The target is an IS200/IS605 family transposase from Bacteroidota.

Target sequence: MGQSLTKNYIHLIFSTKHRQPLISDKIEHELFSYLGGICKNLECWPIKVGGYKDHVHILCMLSKKIALMKLLEEVKTHSSKWMKTKGDEYKKFYWQDGYGAFSVNPTEIDLVIEYISNQKIHHGKRSFQDEYRAFLKKYKIEYDEHYVWD

Starting binder sequence: KKKLFLAPMPSPSGKGFVPMLFMTDDEEDKKLFKEGYEILKEFLKDVESFKKIEKKQEIVEKKDGKLSEEDEKELLELLNKLNEDAQKKQKEKQ

Predicted structure:
């Protein structure tokens, strides 16, 4: 028997307030497990949770019974409270009010799992914003080469 | 003030992009995602699902970025369709 063929695979991204790098190596495993547990309790089966320093990625199946805003409210509220119990260095822990979300094609699930698993490699020497700047430059150059000649 | 953006994210495959909805009050994020939107718009301007999600974004922007559950459902449905259409267009261009 295979799993249900739901089509609501969602990749969520959200960051700490002011992108403070509070998700240290010592706490990240517990935090990712905790985030996954919240998703599971809301019947949004967690496929992969990861991140690095200032942000998290959650790949899950969004339950048809819950709105995305409710899932985000639950994961952010409960995990923020939990982080504040983990030591004085986390008393100022807050998530940024916001998120990124995009749907995931079922055929790309393994690629997304790998992407999330390798966050330290992706961000090891650059902030998220620096990496995004580089992406935009690369994409703009590739677009100009295909459509516009000077 | 928190704003809603439609912007490209690097594809997990390393090739191309995936459209995303992102909400942020961070000023540097806003600058970057605005730039990303313009690139996305130039690529997808003729795609019907992109036109539809642009119209919905304008309505949500008039609400100062406050998403009702109904607005969220509509945006997610449009995003799913846009993701499919954007992938098709990226493959046709290769």
């Amino acid at each position: 028997m295979g799993q249900s063929l739901t089509k609501n695979y969602i990749h969520l991204i959200f960051s700490t307030k002011h992108r403070q790098p509070l998700i240290s190596d010592k706490i990240e495993h517990e935090l990712f497990s905790y985030l996954g547990g919240i998703c599971k309790n809301l019947e949004c089966w967690p496929i992969k949770v990861g991140g690095y320093k200032d942000h998290v990625h959650i790949l899950c199946m969004l339950s048809k019974k819950i709105a995305l805003m409710k899932l985000l409210e639950e994961v952010k509220t409960h995990s923020s409270k939990w982080m504040k119990t983990k030591g004085d260095e986390y008393k100022k822990f807050y998530w940024q009010d916001g998120y990124g979300a995009f749907s995931v094609n079922p055929t790309e699930i393994d690629l997304v799992i790998e992407y999330i698993s390798n966050q330290k490699i992706h961000h090891g020497k650059r902030s998220f914003q620096d990496e995004y700047r580089a992406f935009l430059k690369k994409y703009k150059i590739e677009y100009d080469e295909h459509y516009v000649w000077d | 003030k928190k704003k809603l953006f439609l912007a490209p994210m690097p594809s997990p495959s390393g090739k191309g992009f995936v459209p995303m909805l992102f909400m942020t009050d961070d000023e540097e994020d806003k600058k970057l995602f605005k730039e990303g939107y313009e690139i996305l718009k130039e690529f997808l301007k003729d795609v019907e699902s992109f036109k539809k999600i642009e119209k919905k974004q304008e309505i949500v922007e008039k609400k100062d970025g406050k998403l009702s559950e109904e607005d969220e459902k509509e945006l997610l449905e449009l995003l799913n369709k846009l993701n499919e259409d954007a992938q098709k267009k990226q493959k046709e261009k290769q």

All structures and binding effects described here come from computation, not from measurement.

## Mutant 1

Changing the binder's phenylalanine 22 to methionine and aspartate 29 to lysine weakened the modelled interaction. Met22 kept its contact with target Gly100, but Lys29 lost the aspartate's salt bridge to target Arg19 and hydrogen bond to Gln129. A positive charge beside an arginine was the likelier culprit, though neither edit was tested alone.

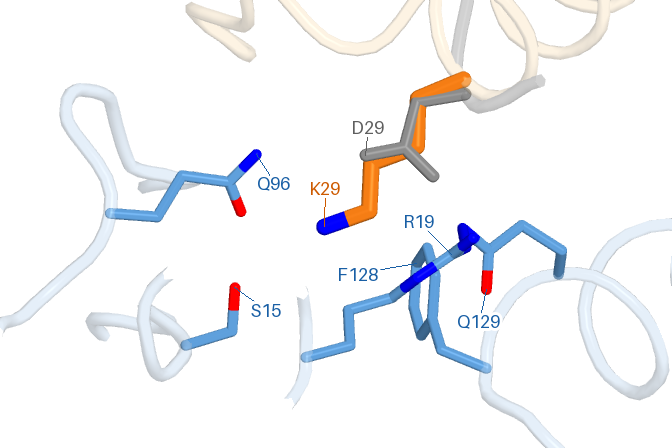
Aspartate 29 (gray) to lysine (orange), with target residues including Arg19 and Gln129 in blue. These views use one predicted model apiece and draw its polar contacts as dashes; the description keeps to bonds found in a majority of the models.

## Mutant 2

Proline 8 to threonine was predicted to be very harmful. Pro8 had rested against target Phe135, with a backbone hydrogen bond to Tyr132, whereas the mutant could not be placed reliably. Proline's rigid ring may have shaped the strand to fit there.

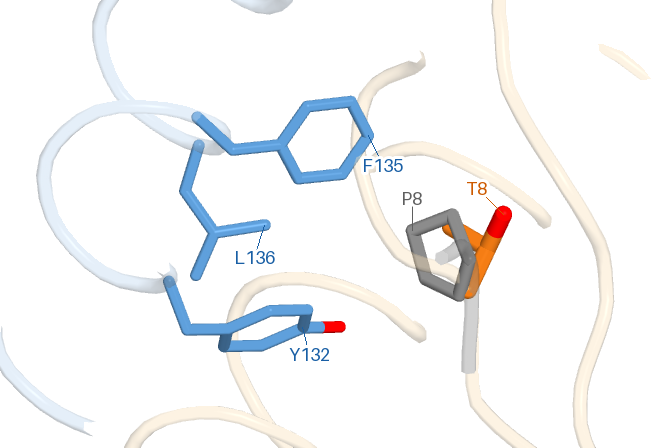
Proline 8 to threonine, overlaid on the earlier pose beside target Tyr132, Phe135 and Leu136.

## Mutant 3

Glutamate 35 to valine left predicted affinity about the same and was not kept. Both side chains touched target Leu136, suggesting that this contact did not need a charge.

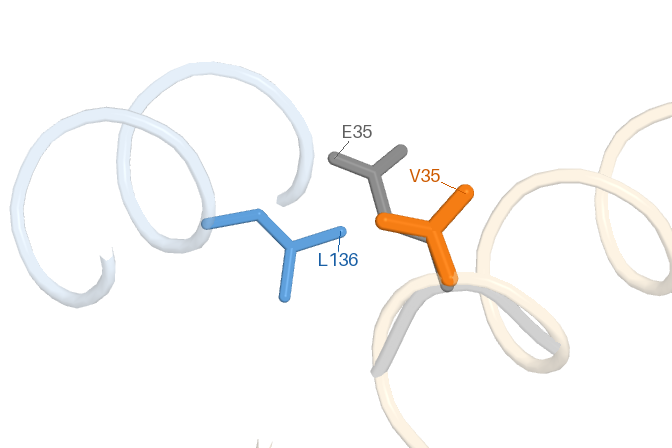
Glutamate 35 to valine, beside target Leu136.

## Mutant 4

With methionine 9 to phenylalanine and methionine 23 to leucine, predicted affinity increased, and this mutant became the current lead. Met9 had touched target Phe128 and Tyr132; Phe9 reached target Ile13, Phe102, Tyr115 and Phe128, plausibly filling that hydrophobic pocket better. Leu23 preserved the backbone hydrogen bond to target Tyr99 and added packing against it.

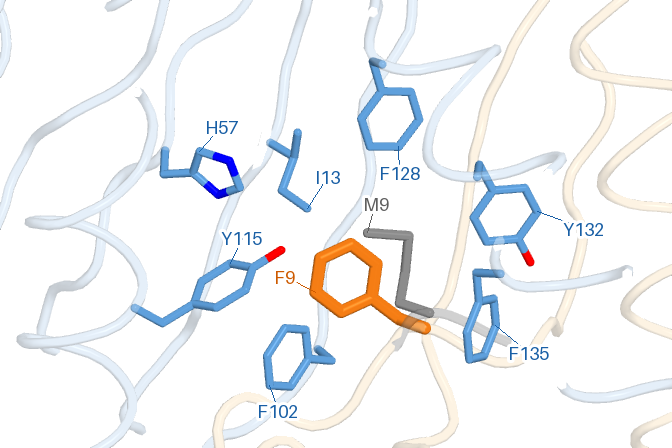
Methionine 9 to phenylalanine, among target residues including Ile13, Phe102, Tyr115 and Phe128.

## Mutant 5

Methionine 20 to phenylalanine, together with glutamate 72 to aspartate, sharply decreased predicted affinity. Met20 had nestled against target Ile13 and Gly100 to Phe102, while Glu72 hydrogen-bonded to the backbone of target Leu68 and Met69. A stiff ring at position 20 may have crowded the strand pairing, but no dependable pose emerged to show this.

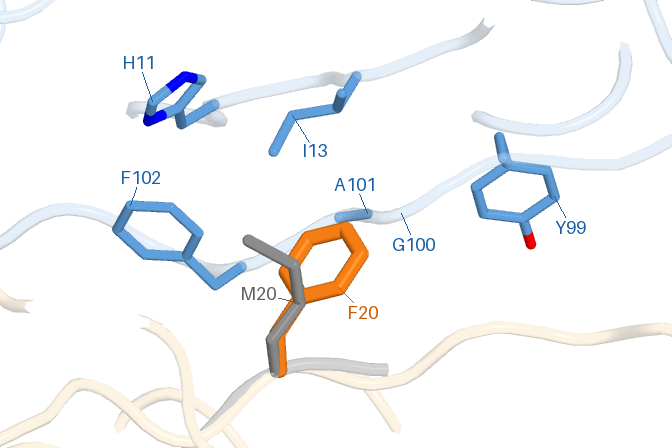
Methionine 20 to phenylalanine, overlaid on the earlier pose near target Ile13, Gly100, Ala101 and Phe102.

## Mutant 6

The modelled interaction got much weaker with leucine 32 to aspartate and glutamate 72 to tryptophan. Leu32 had lain against target Gln129, Tyr132 and Arg133, and the mutant found no convincing binding position. Burying a charge there could have been costly, as could losing the hydrogen bonds of binder Glu72.

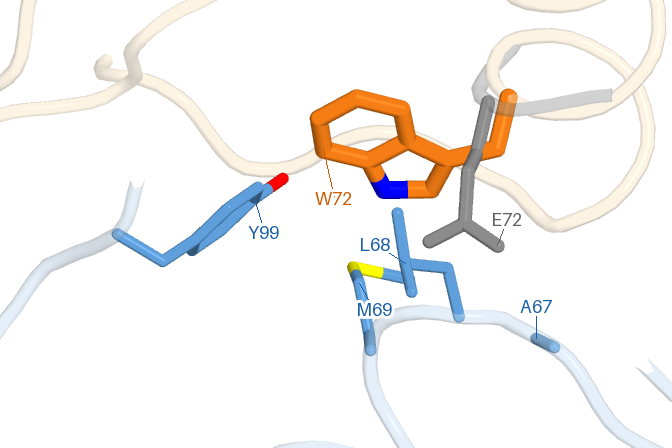
Glutamate 72 to tryptophan, overlaid on the earlier pose near target Leu68, Met69 and Tyr99.

## Mutant 7

Pairing proline 8 to valine with glutamate 35 to alanine caused a large decrease in predicted affinity. The pose was too uncertain to tell what became of the contacts with target Tyr132, Phe135 and Leu136. Given mutants 2 and 3, losing the proline was the more probable cause.

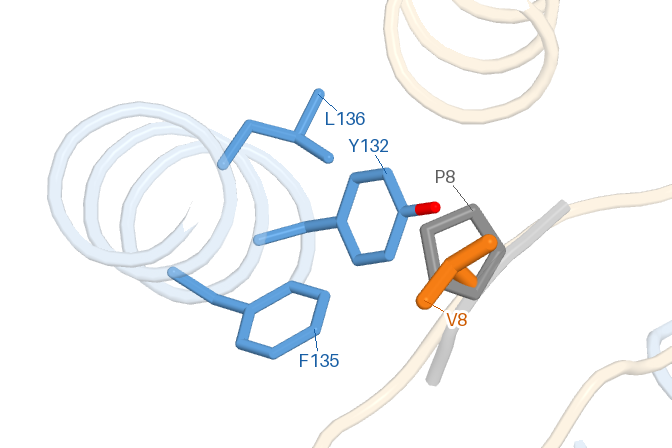
Proline 8 to valine, overlaid on the earlier pose beside target Tyr132, Phe135 and Leu136.

## Mutant 8

Glutamate 42 to lysine plus glutamate 72 to tryptophan was predicted to be harmful. Lys42 still touched target Tyr143, but without the hydrogen bond. Trp72 gained packing and a hydrogen bond with target Tyr99, which may not have repaid the lost bonds to the backbone of target Leu68 and Met69.

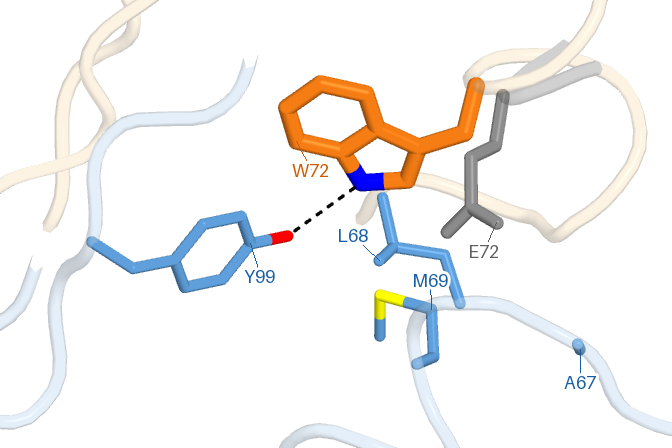
Glutamate 72 to tryptophan, with target Ala67, Leu68, Met69 and Tyr99.

## Mutant 9

Reverting phenylalanine 9 to methionine made the modelled interaction weaker. Met9 regained target Tyr132 but gave up Ile13, Phe102 and Tyr115. Because binder Leu23 stayed in place, this comparison isolated the benefit of the aromatic ring.

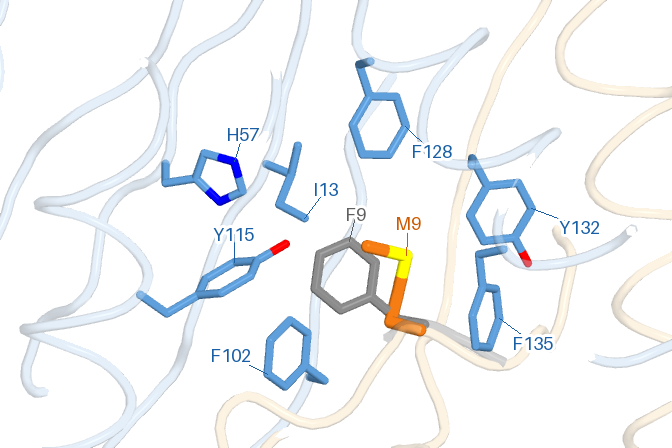
Phenylalanine 9 to methionine, near target Ile13, Phe102, Tyr115, Phe128 and Tyr132.

## Mutant 10

Glutamate 72 to aspartate and asparagine 80 to glutamine together increased predicted affinity, and both entered the current lead. Asp72 held the same hydrogen bonds to the backbone of target Leu68 and Met69, perhaps with less flexibility to lose on binding. Gln80 only grazed target Ser103, where Asn80 had packed. The contacts did not clearly explain the gain, but it cast suspicion on binder Phe20 in mutant 5.

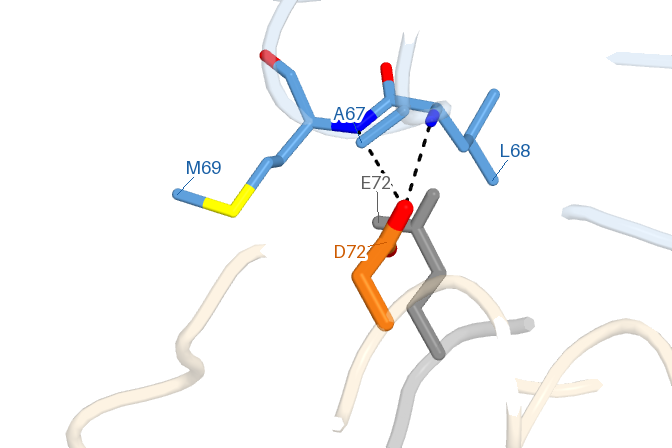
Glutamate 72 to aspartate, beside target Ala67, Leu68 and Met69.

## Mutant 11

Taking phenylalanine 9 to methionine and leucine 23 to methionine made the modelled interaction far weaker. Met9 retained only target Phe128, and Met23 lost target Gly98 while keeping Tyr99. The drop exceeded that of mutant 9, hinting that Leu23 also mattered, although the current lead had changed in between.

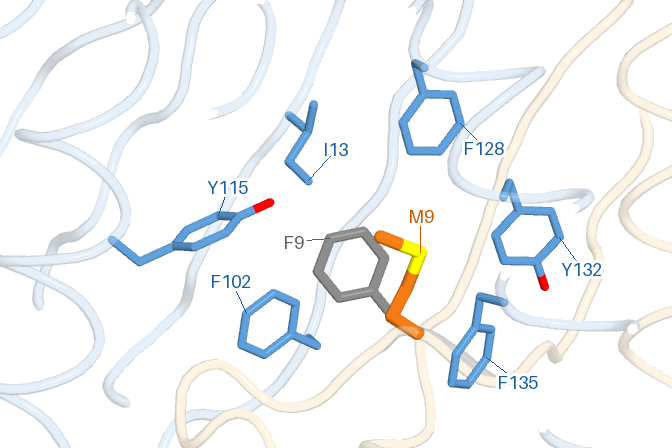
Phenylalanine 9 to methionine, with target residues including Ile13, Phe102, Tyr115 and Phe128.

## Mutant 12

Phenylalanine 33 to methionine was predicted to be helpful and joined the current lead. Met33 stayed against target Tyr132, while both it and binder Phe9 lost touch with target Phe128. A flexible side chain may have eased crowding among these rings, though the contacts alone did not establish that.

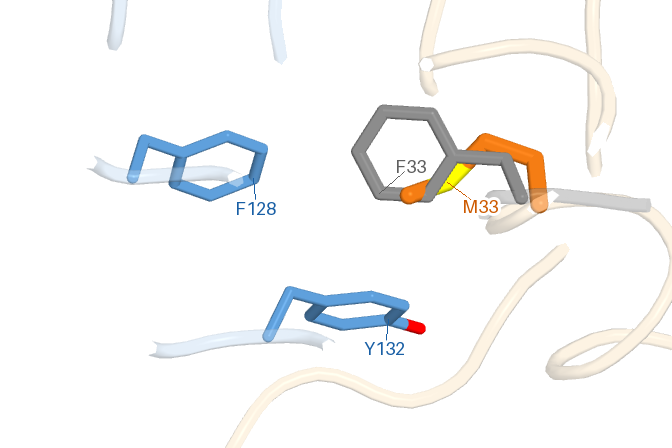
Phenylalanine 33 to methionine, beside target Phe128 and Tyr132.

## Mutant 13

After two reversions, methionine 33 to phenylalanine and aspartate 72 to glutamate, predicted affinity decreased steeply. Binder Phe33 and Phe9 regained target Phe128, and Glu72 made the same contacts as Asp72, while binder Lys73 lost target Ala67. The result agreed with mutants 10 and 12 and suggested that extra contact need not mean a better fit.

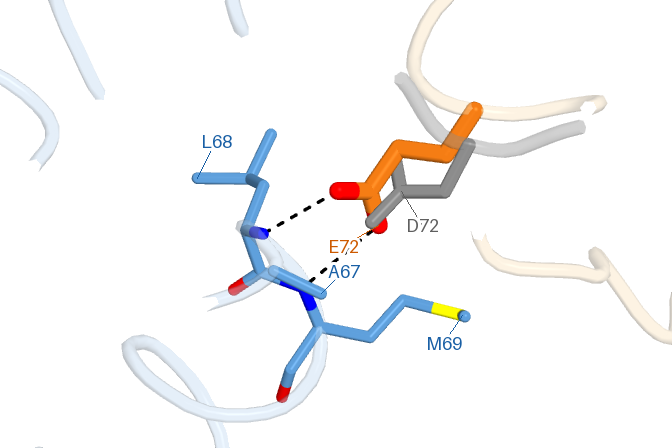
Aspartate 72 to glutamate, beside target Ala67, Leu68 and Met69.

## Mutant 14

Two loop edits, aspartate 26 to leucine and leucine 67 to tryptophan, greatly weakened the modelled interaction. Asp26 had hydrogen-bonded to target Gln129 and Leu67 had touched target Met69; neither replacement held a stable contact. The binder shifted, pulling its Pro8 off target Phe135 and its Phe9 off target Ile13 and Phe102. Either edit could have been responsible.

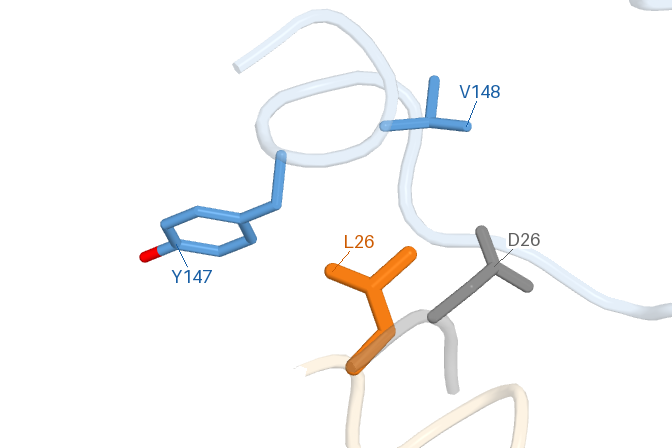
Aspartate 26 to leucine, with the old binder overlaid on the new pose and target Tyr147 and Val148 drawn.

## Mutant 15

Glutamate 35 to tyrosine was predicted to be harmless, but brought no clear gain and was dropped. Like glutamate and valine, tyrosine leaned on target Leu136, so this position appeared to tolerate quite different sizes.

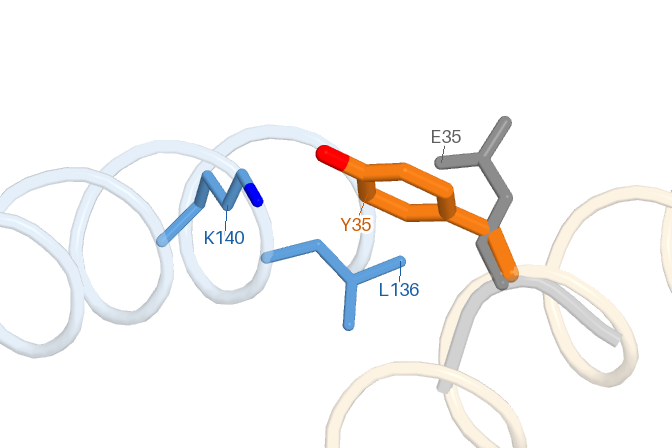
Glutamate 35 to tyrosine, near target Leu136 and Lys140.

## Mutant 16

With phenylalanine 9 to tyrosine and glutamine 87 to phenylalanine, predicted affinity hardly moved, and the current lead stood. Tyr9 kept the pocket contacts and added a hydrogen bond to target Tyr115. Phe87 traded hydrogen bonds with target Asn105 and Glu108 for packing against Glu108. The edits may each have been neutral, or may have cancelled out.

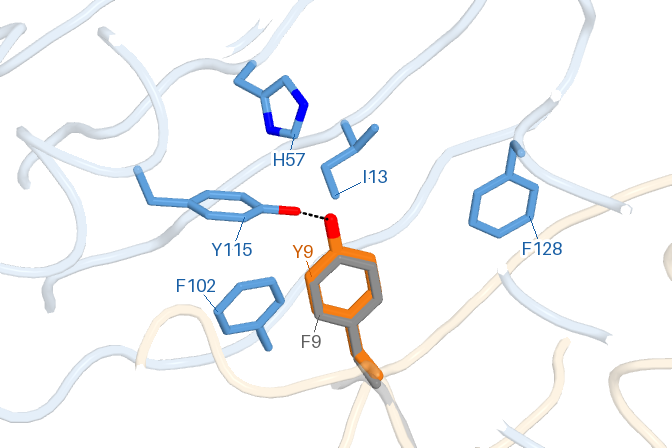
Phenylalanine 9 to tyrosine, among target residues including Ile13, Phe102 and Tyr115.

## Mutant 17

Aspartate 29 to histidine, combined with glutamate 69 to tyrosine, decreased predicted affinity. His29 still hydrogen-bonded to target Gln129 but lacked the salt bridge to Arg19, while Tyr69 kept target Ala67 and added Ile66. As in mutant 1, the missing salt bridge was a plausible but unisolated cause.

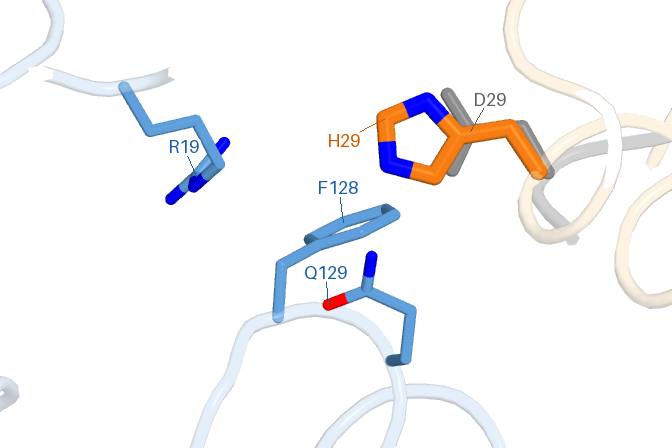
Aspartate 29 to histidine, with target Arg19, Phe128 and Gln129.

## What the predictions favor

The best design was mutant 12, whose modelled interaction was far stronger than that of the starting binder. It carried methionine 9 to phenylalanine, methionine 23 to leucine, phenylalanine 33 to methionine, glutamate 72 to aspartate and asparagine 80 to glutamine.

Final binder sequence: KKKLFLAPFPSPSGKGFVPMLFLTDDEEDKKLMKEGYEILKEFLKDVESFKKIEKKQEIVEKKDGKLSEEDDKELLELLQKLNEDAQKKQKEKQ

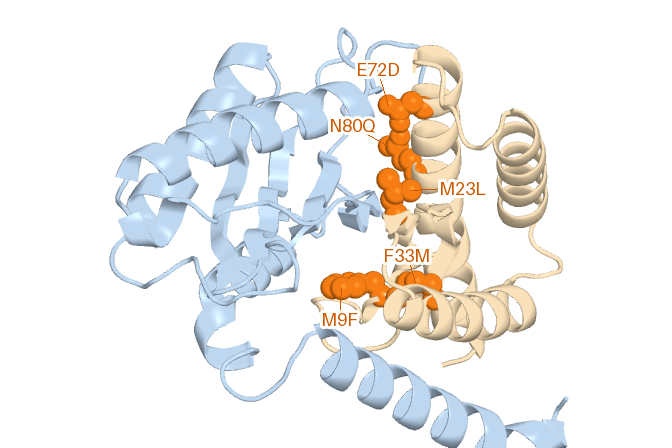
The final complex, with the target pale blue, the binder pale orange and the changed side chains as orange spheres.

The predictions favor a binder strand whose residues 21 and 23 pair with the backbone of target Ala101 and Tyr99, surrounded by well-fitted hydrophobic side chains. On the binder, single edits support proline at 8 against target Phe135, an aromatic ring at 9 reaching target Ile13, Phe102 and Tyr115, and methionine over phenylalanine at 33 against target Tyr132. Paired edits, with less certainty, favor leucine at binder positions 23 and 32, aspartate at 29 facing target Arg19, and aspartate at 72 bonding to the backbone of target Leu68 and Met69. Binder position 35 appears permissive.

The predictions argue against replacing the binder's Pro8 or removing its ring at 9. Other binder changes to avoid, each seen only alongside a second edit, are a ring at 20, a charge at 32, loss of the acid at 26 or 29, and tryptophan at 67 or 72.